An arginine projects from a helix of the target, a bacterial nucleotidyltransferase family protein, placing a positive charge beside a nonpolar patch of valine, leucine and phenylalanine. Facing this site is a minibinder of 64 residues. All structures and binding effects described here come from computation, not from measurement.

Target sequence: MNFARVLRQVGQFLDERGYRFCLAGAMALHGHGASRATADLDLIVEARAQRELLEFLGSLGYELLHVSEGYSNHIHPLEAFGRLDFIYVDERTADRLFADARRVAVFPGVEALVPSAEHLAALKLFAIKNDPSRMFKDLADIQFLLGLPGVDQAEIRAQFERQGMADRFDEIKRALDRSRS

Starting binder: MRRLDDRAIEAFIRRVKARGISDAFDIVEELQEFIEENGFEPKTSDDRGEIKSIVERAKRELRR

At the start, the binder's second helix sets Phe25 and Val28 against the target's Phe81, while its Asp23 and Asp26 pair with that arginine, Arg5. Its third helix lies along target residues Leu60, Gly61, Glu63, Pro77 and Leu78. Each step mutates the binder, starting from the best design so far, and is judged against that design.

## Step 1: A larger ring

What does Phe25Trp do in the second helix? It is computed to be unfavorable. The binder's phenylalanine nestles among target residues Asn2, Arg5, Val6, Ala80 and Phe81. Tryptophan gives up Asn2, reaches the target's Gln9 and Leu60, and hydrogen-bonds to the Ala80 backbone. Elsewhere, binder Glu29 gains polar bonds to Arg5 and Gln9, but binder Ile51 leaves Leu60. The bulkier ring may disturb how the helices sit.

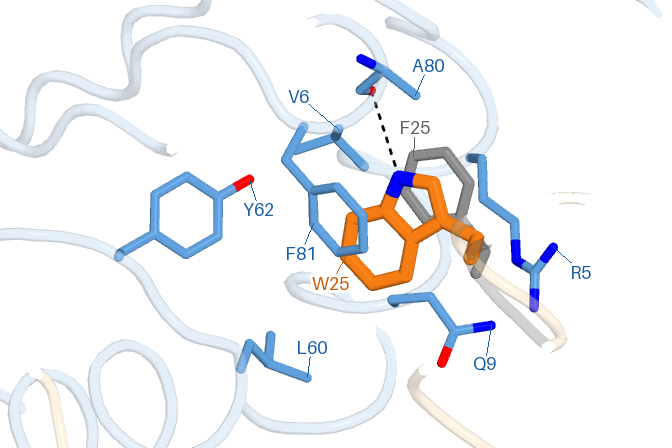
Phe25Trp near target Arg5, Leu60, Ala80 and Phe81, with the old side chain gray, the new one orange and the target's residues blue. Here and below, any dashes link polar atoms that lie close in one sampled model; the description keeps to bonds found in a majority of the models.

## Step 2: An aliphatic side chain

How about a smaller nonpolar residue, with Phe25Leu? This is expected to hurt badly. Leucine still meets the target's Arg5, Ala80 and Phe81 but misses Asn2 and Val6, and binder Ile51 again loses target Leu60. A branched side chain probably cannot cover the surface that a flat ring does.

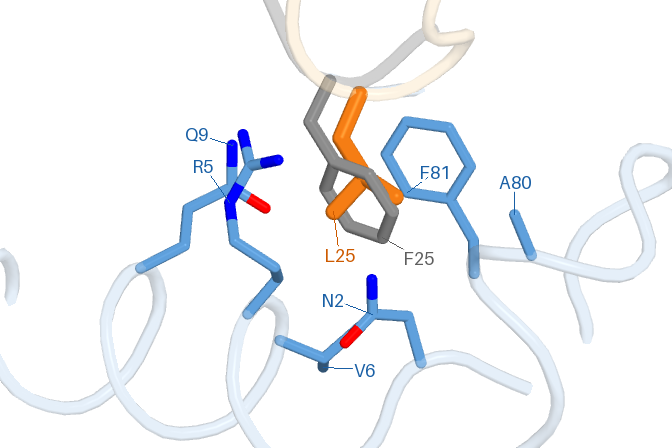
Phe25Leu among target Asn2, Arg5, Val6, Ala80 and Phe81.

## Step 3: Along the third helix

What comes of Ile51Val + Glu56Ile? The pair is predicted to be very harmful. The shorter valine contacts target Gly61 in place of Leu60, while position 56 trades a faint touch on target Leu78 for packing against Pro77. Losing the nonpolar contact with Leu60 may matter, but the mutations are not tested separately.

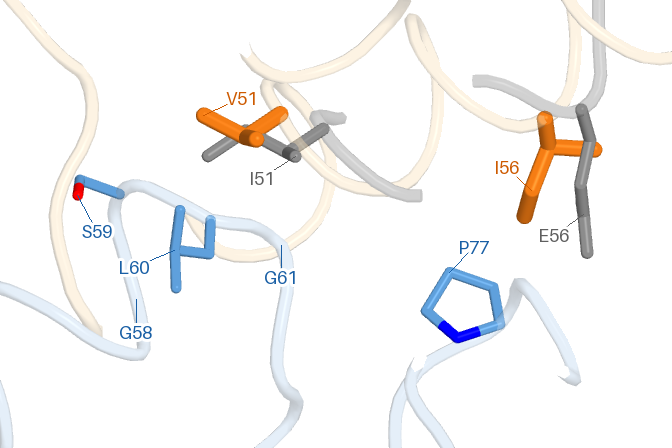
Ile51Val + Glu56Ile near target Leu60, Gly61 and Pro77, with the old binder overlaid on the new pose.

## Step 4: Arginine to serine

How does Arg48Ser fare in the same helix? It is computed to be favorable, and it is carried forward. The arginine's salt bridge to target Glu63 disappears, yet serine keeps the contacts with Gly61 and Pro77. Binder Ser45 now meets Glu63, and binder Ile51 adds Gly61, suggesting that a small residue lets its neighbors settle closer.

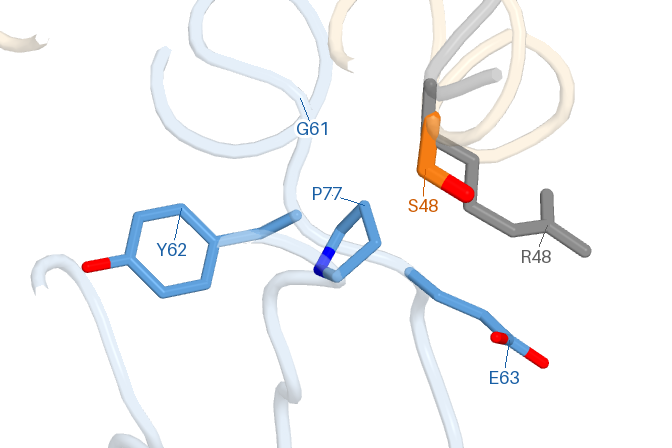
Arg48Ser beside target Gly61, Tyr62, Glu63 and Pro77.

## Step 5: Along the second helix

What happens with Ala24Tyr + Glu29Asn? Together they are expected to hurt greatly. Beforehand, the alanine only grazes target Phe81, and the glutamate target Gln9. Afterward the binder cannot be placed reliably, so there are no trustworthy contacts to explain the result.

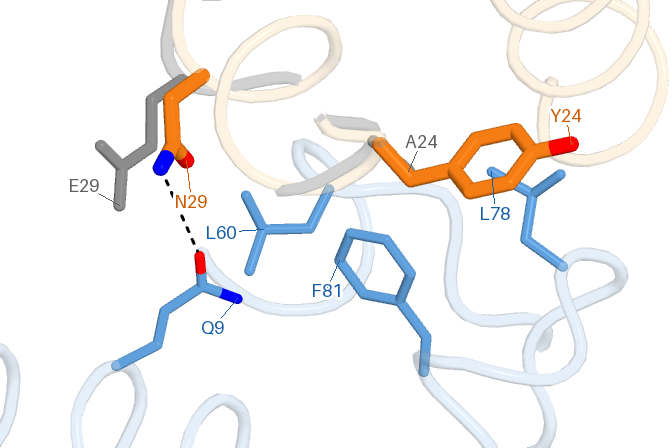
Ala24Tyr + Glu29Asn with target Gln9, Leu60, Leu78 and Phe81.

## Step 6: A ring in the loop

And Lys43Phe, in the loop before the third helix? It is predicted to be harmful. Both side chains merely brush the target's Gly58 and Ser59, so the contacts offer no explanation. Possibly the nonpolar ring is left exposed where lysine is comfortable in water.

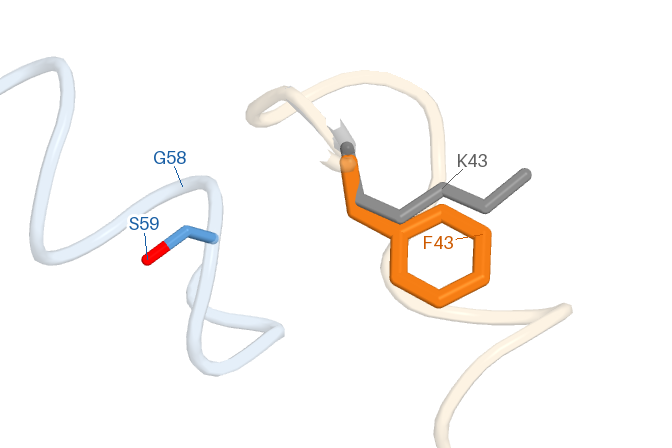
Lys43Phe near target Gly58 and Ser59.

## Step 7: A shorter amide and a reversed charge

What follows from Gln32Asn + Glu36Arg in the second helix? This pair is expected to help, and both mutations join Ser48 in the best design so far. Glutamine hydrogen-bonds to target Ser59; the shorter asparagine bonds to that residue's backbone and also rests against it. Position 36 has no lasting target contact before or after. The snugger amide is a plausible cause, although the charge reversal could contribute.

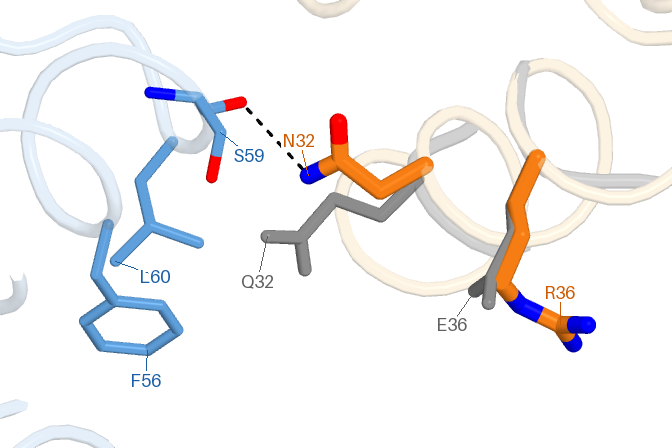
Gln32Asn + Glu36Arg with target Phe56, Ser59 and Leu60.

## Step 8: At the rim

Does Ala24Leu + Lys43Arg change anything? It is computed to be strongly unfavorable. Leucine skims target Ala80 as well as Phe81, while arginine stays loosely near target Gly58 and Ser59 and loses lysine's faint touch on Glu55. Such small shifts do not account for so large an effect.

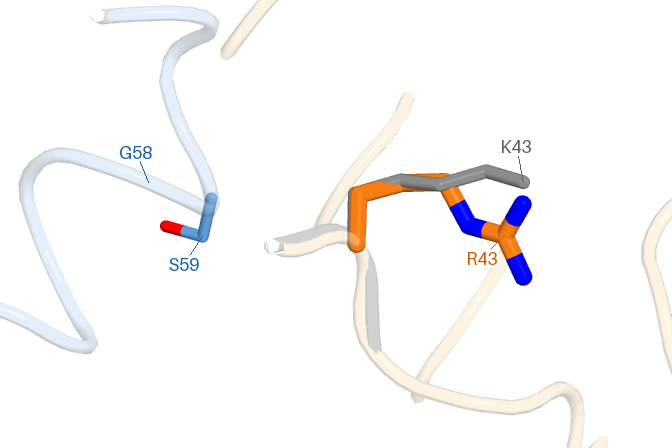
The Lys43Arg mutation beside target Gly58 and Ser59.

## Step 9: Aspartate to alanine

What is the effect of Asp23Ala, in the loop before the second helix? The mutation is predicted to be harmful. Aspartate forms a salt bridge with target Arg5, whereas alanine has no stable partner. The binder's Asp26 apparently cannot make up for the missing charge.

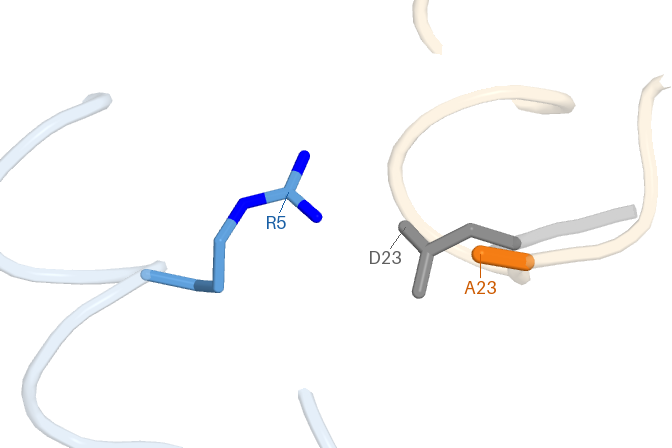
Asp23Ala beside target Arg5.

## Step 10: Polar neighbors

How does the site receive Phe25Glu + Asp26Thr? The combination is expected to hurt severely. Glutamate hydrogen-bonds to target Asn2 and still lies against Arg5 and Phe81, but loses Val6 and Ala80. Threonine replaces a salt bridge to Arg5 with a hydrogen bond. Putting a carboxylate on a largely nonpolar patch is probably costly, though both mutations may contribute.

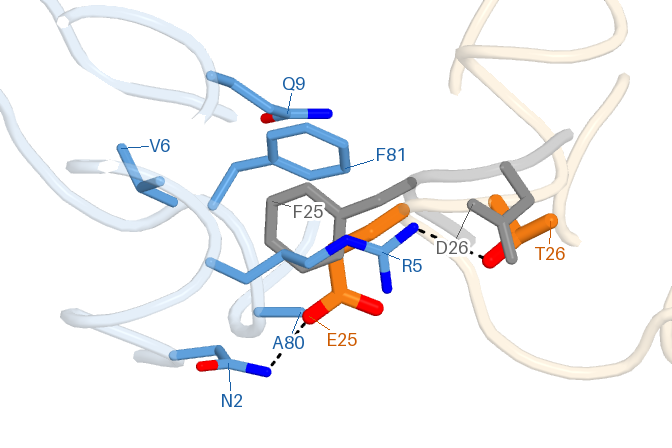
Phe25Glu + Asp26Thr among target Asn2, Arg5, Val6, Ala80 and Phe81.

## Step 11: Aspartate to glycine

Where does Asp23Gly lead? It is computed to be highly unfavorable. As with alanine, the salt bridge to target Arg5 goes and nothing replaces it. Glycine may also loosen the loop, which would explain the larger penalty.

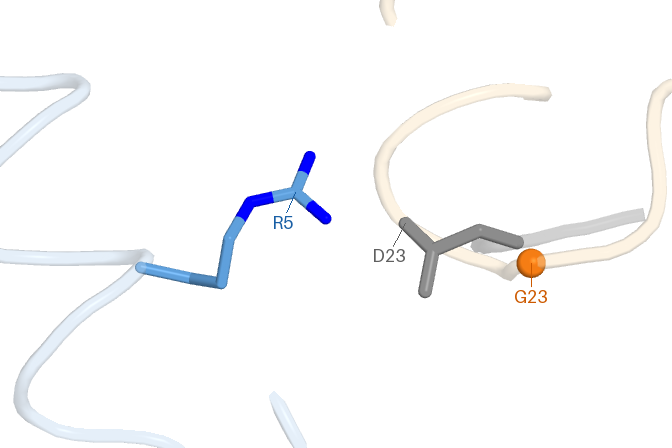
Asp23Gly next to target Arg5.

## Step 12: Added nonpolar bulk

What about Ala24Leu + Ser45Phe? These mutations are predicted to be harmful together. In the binder's loop, serine contacts target Glu63, while phenylalanine also reaches the target's Leu54, Leu57, Gly58, Tyr62, Leu64 and His74. Binder Glu56 gains target Leu78, and the new leucine only grazes target Ala80 and Phe81. The added contacts leave the loss unexplained. Ala24Leu, shared with step 8, is a suspect but is never tested alone.

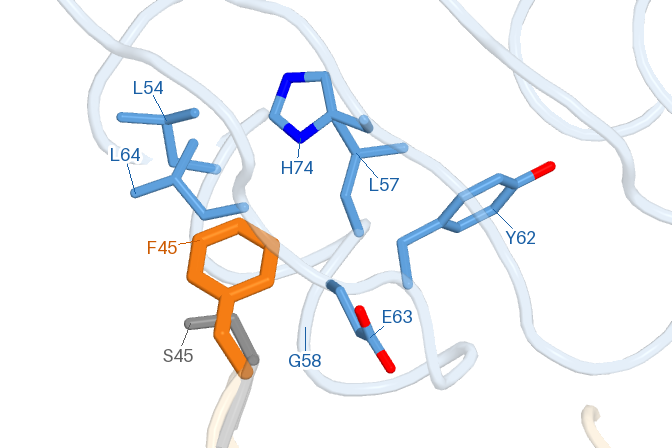
The Ser45Phe mutation amid target Leu54, Leu57, Tyr62, Glu63, Leu64 and His74.

## Step 13: Moving the ring

What if the ring moves one helical turn, through Phe25Leu + Val28Phe? That is expected to hurt a great deal. Phe25 and Val28 of the binder both lean on target Phe81, with the valine also on Leu60, but the mutant has no dependable placement. Leucine at position 25 is already costly in step 2, so the new ring's share is unknown.

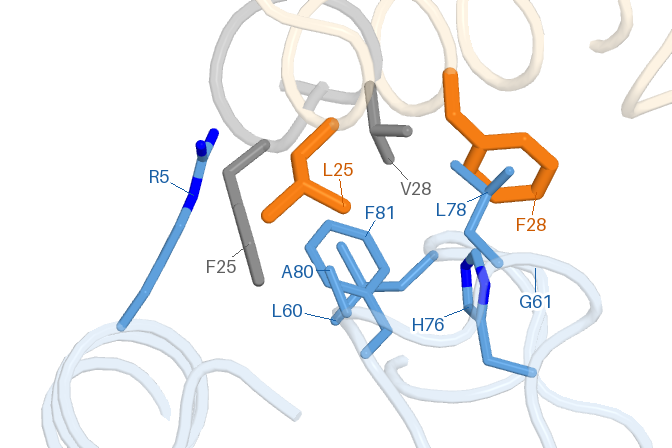
Phe25Leu + Val28Phe with target Arg5, Leu60, Leu78, Ala80 and Phe81.

## Step 14: A longer acid and a leucine

How does Asp23Glu + Lys52Leu turn out? It is computed to be markedly unfavorable. Glutamate keeps the charge but loses the salt bridge to target Arg5, which suggests that geometry matters too. In the third helix, leucine lies against target Pro77 and Leu78 just as lysine does. The lost bridge fits steps 9 and 11, although a cost from leucine cannot be excluded.

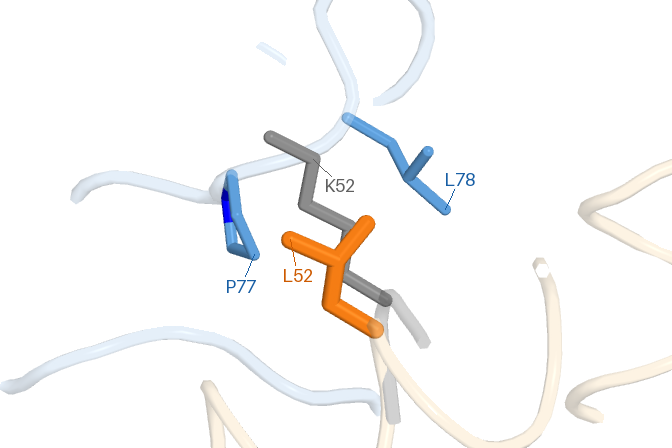
The Lys52Leu mutation beside target Pro77 and Leu78.

## Step 15: Like for like

What do the conservative mutations Lys43Arg + Ile51Val bring? They are predicted to be harmless but no improvement, and are not kept. Position 43 goes from a light touch to packing against target Ser59, with a hydrogen bond between their backbones. Valine retains target Gly61 but loses Leu60, so gain and loss may cancel. This cautions against blaming steps 3 and 8 on these mutations alone.

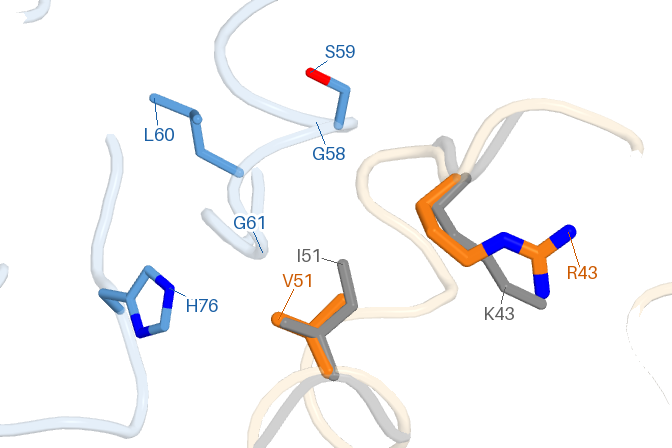
Lys43Arg + Ile51Val near target Gly58, Ser59, Leu60 and Gly61.

## Step 16: A shift in charge

Does Asp26Val + Ser45Lys tip the balance? The pair is computed to be roughly neutral, and the best design so far stands. Valine gives up the salt bridge and scarcely reaches target Arg5, while position 45 moves from target Glu63 to Leu64. Either this bridge matters less than the one from binder Asp23, or lysine compensates.

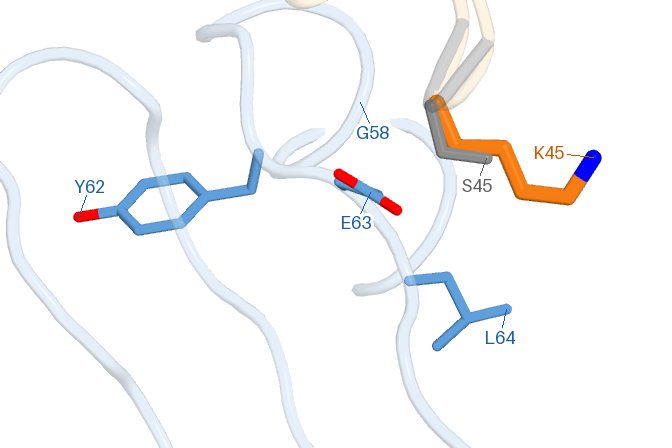
The Ser45Lys mutation near target Gly58, Tyr62, Glu63 and Leu64.

## Step 17: An added hydroxyl

What difference does Phe25Tyr make? It is expected to hurt. Tyrosine keeps all of phenylalanine's packing partners and adds a hydrogen bond to the backbone of target Ala80, so the contacts alone do not explain the result. Stripping water from the hydroxyl may cost more than that bond returns.

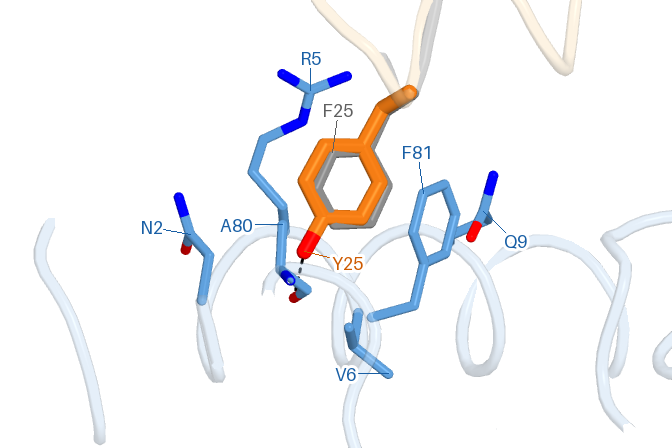
Phe25Tyr among target Asn2, Arg5, Val6, Ala80 and Phe81.

## The resulting design

The best design overall carries Gln32Asn + Glu36Arg + Arg48Ser. It is predicted to be far better than the start, and its interface is modelled with confidence.

Final binder: MRRLDDRAIEAFIRRVKARGISDAFDIVEELNEFIRENGFEPKTSDDSGEIKSIVERAKRELRR

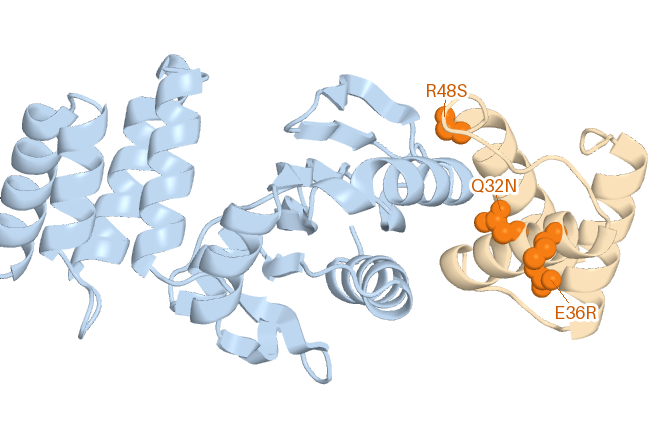
The whole final complex, with the target pale blue, the binder pale orange and the side chains that differ from the start as orange spheres.

What, then, does this target want? The predictions favor phenylalanine at binder position 25, against the target's Asn2, Arg5, Val6, Ala80 and Phe81, and aspartate at binder position 23 to pair with Arg5. The binder's Asp26 appears more negotiable. They also favor a small serine at binder position 48, by target Gly61 and Pro77, and asparagine at 32 against the backbone of target Ser59, tested only alongside arginine at 36. Binder Val28, Ile51, Lys52 and Val55 complete the packing over target Leu60, Pro77, Leu78 and Phe81, though their individual worth is untested.

The predictions disfavor a larger, aliphatic or more polar residue at binder position 25, alanine or glycine at 23, and phenylalanine at 43. Bulk at 24 also looks risky, though it appears only in pairs. Extra contacts are no guarantee on this surface, where fit seems to matter more than how much a side chain touches.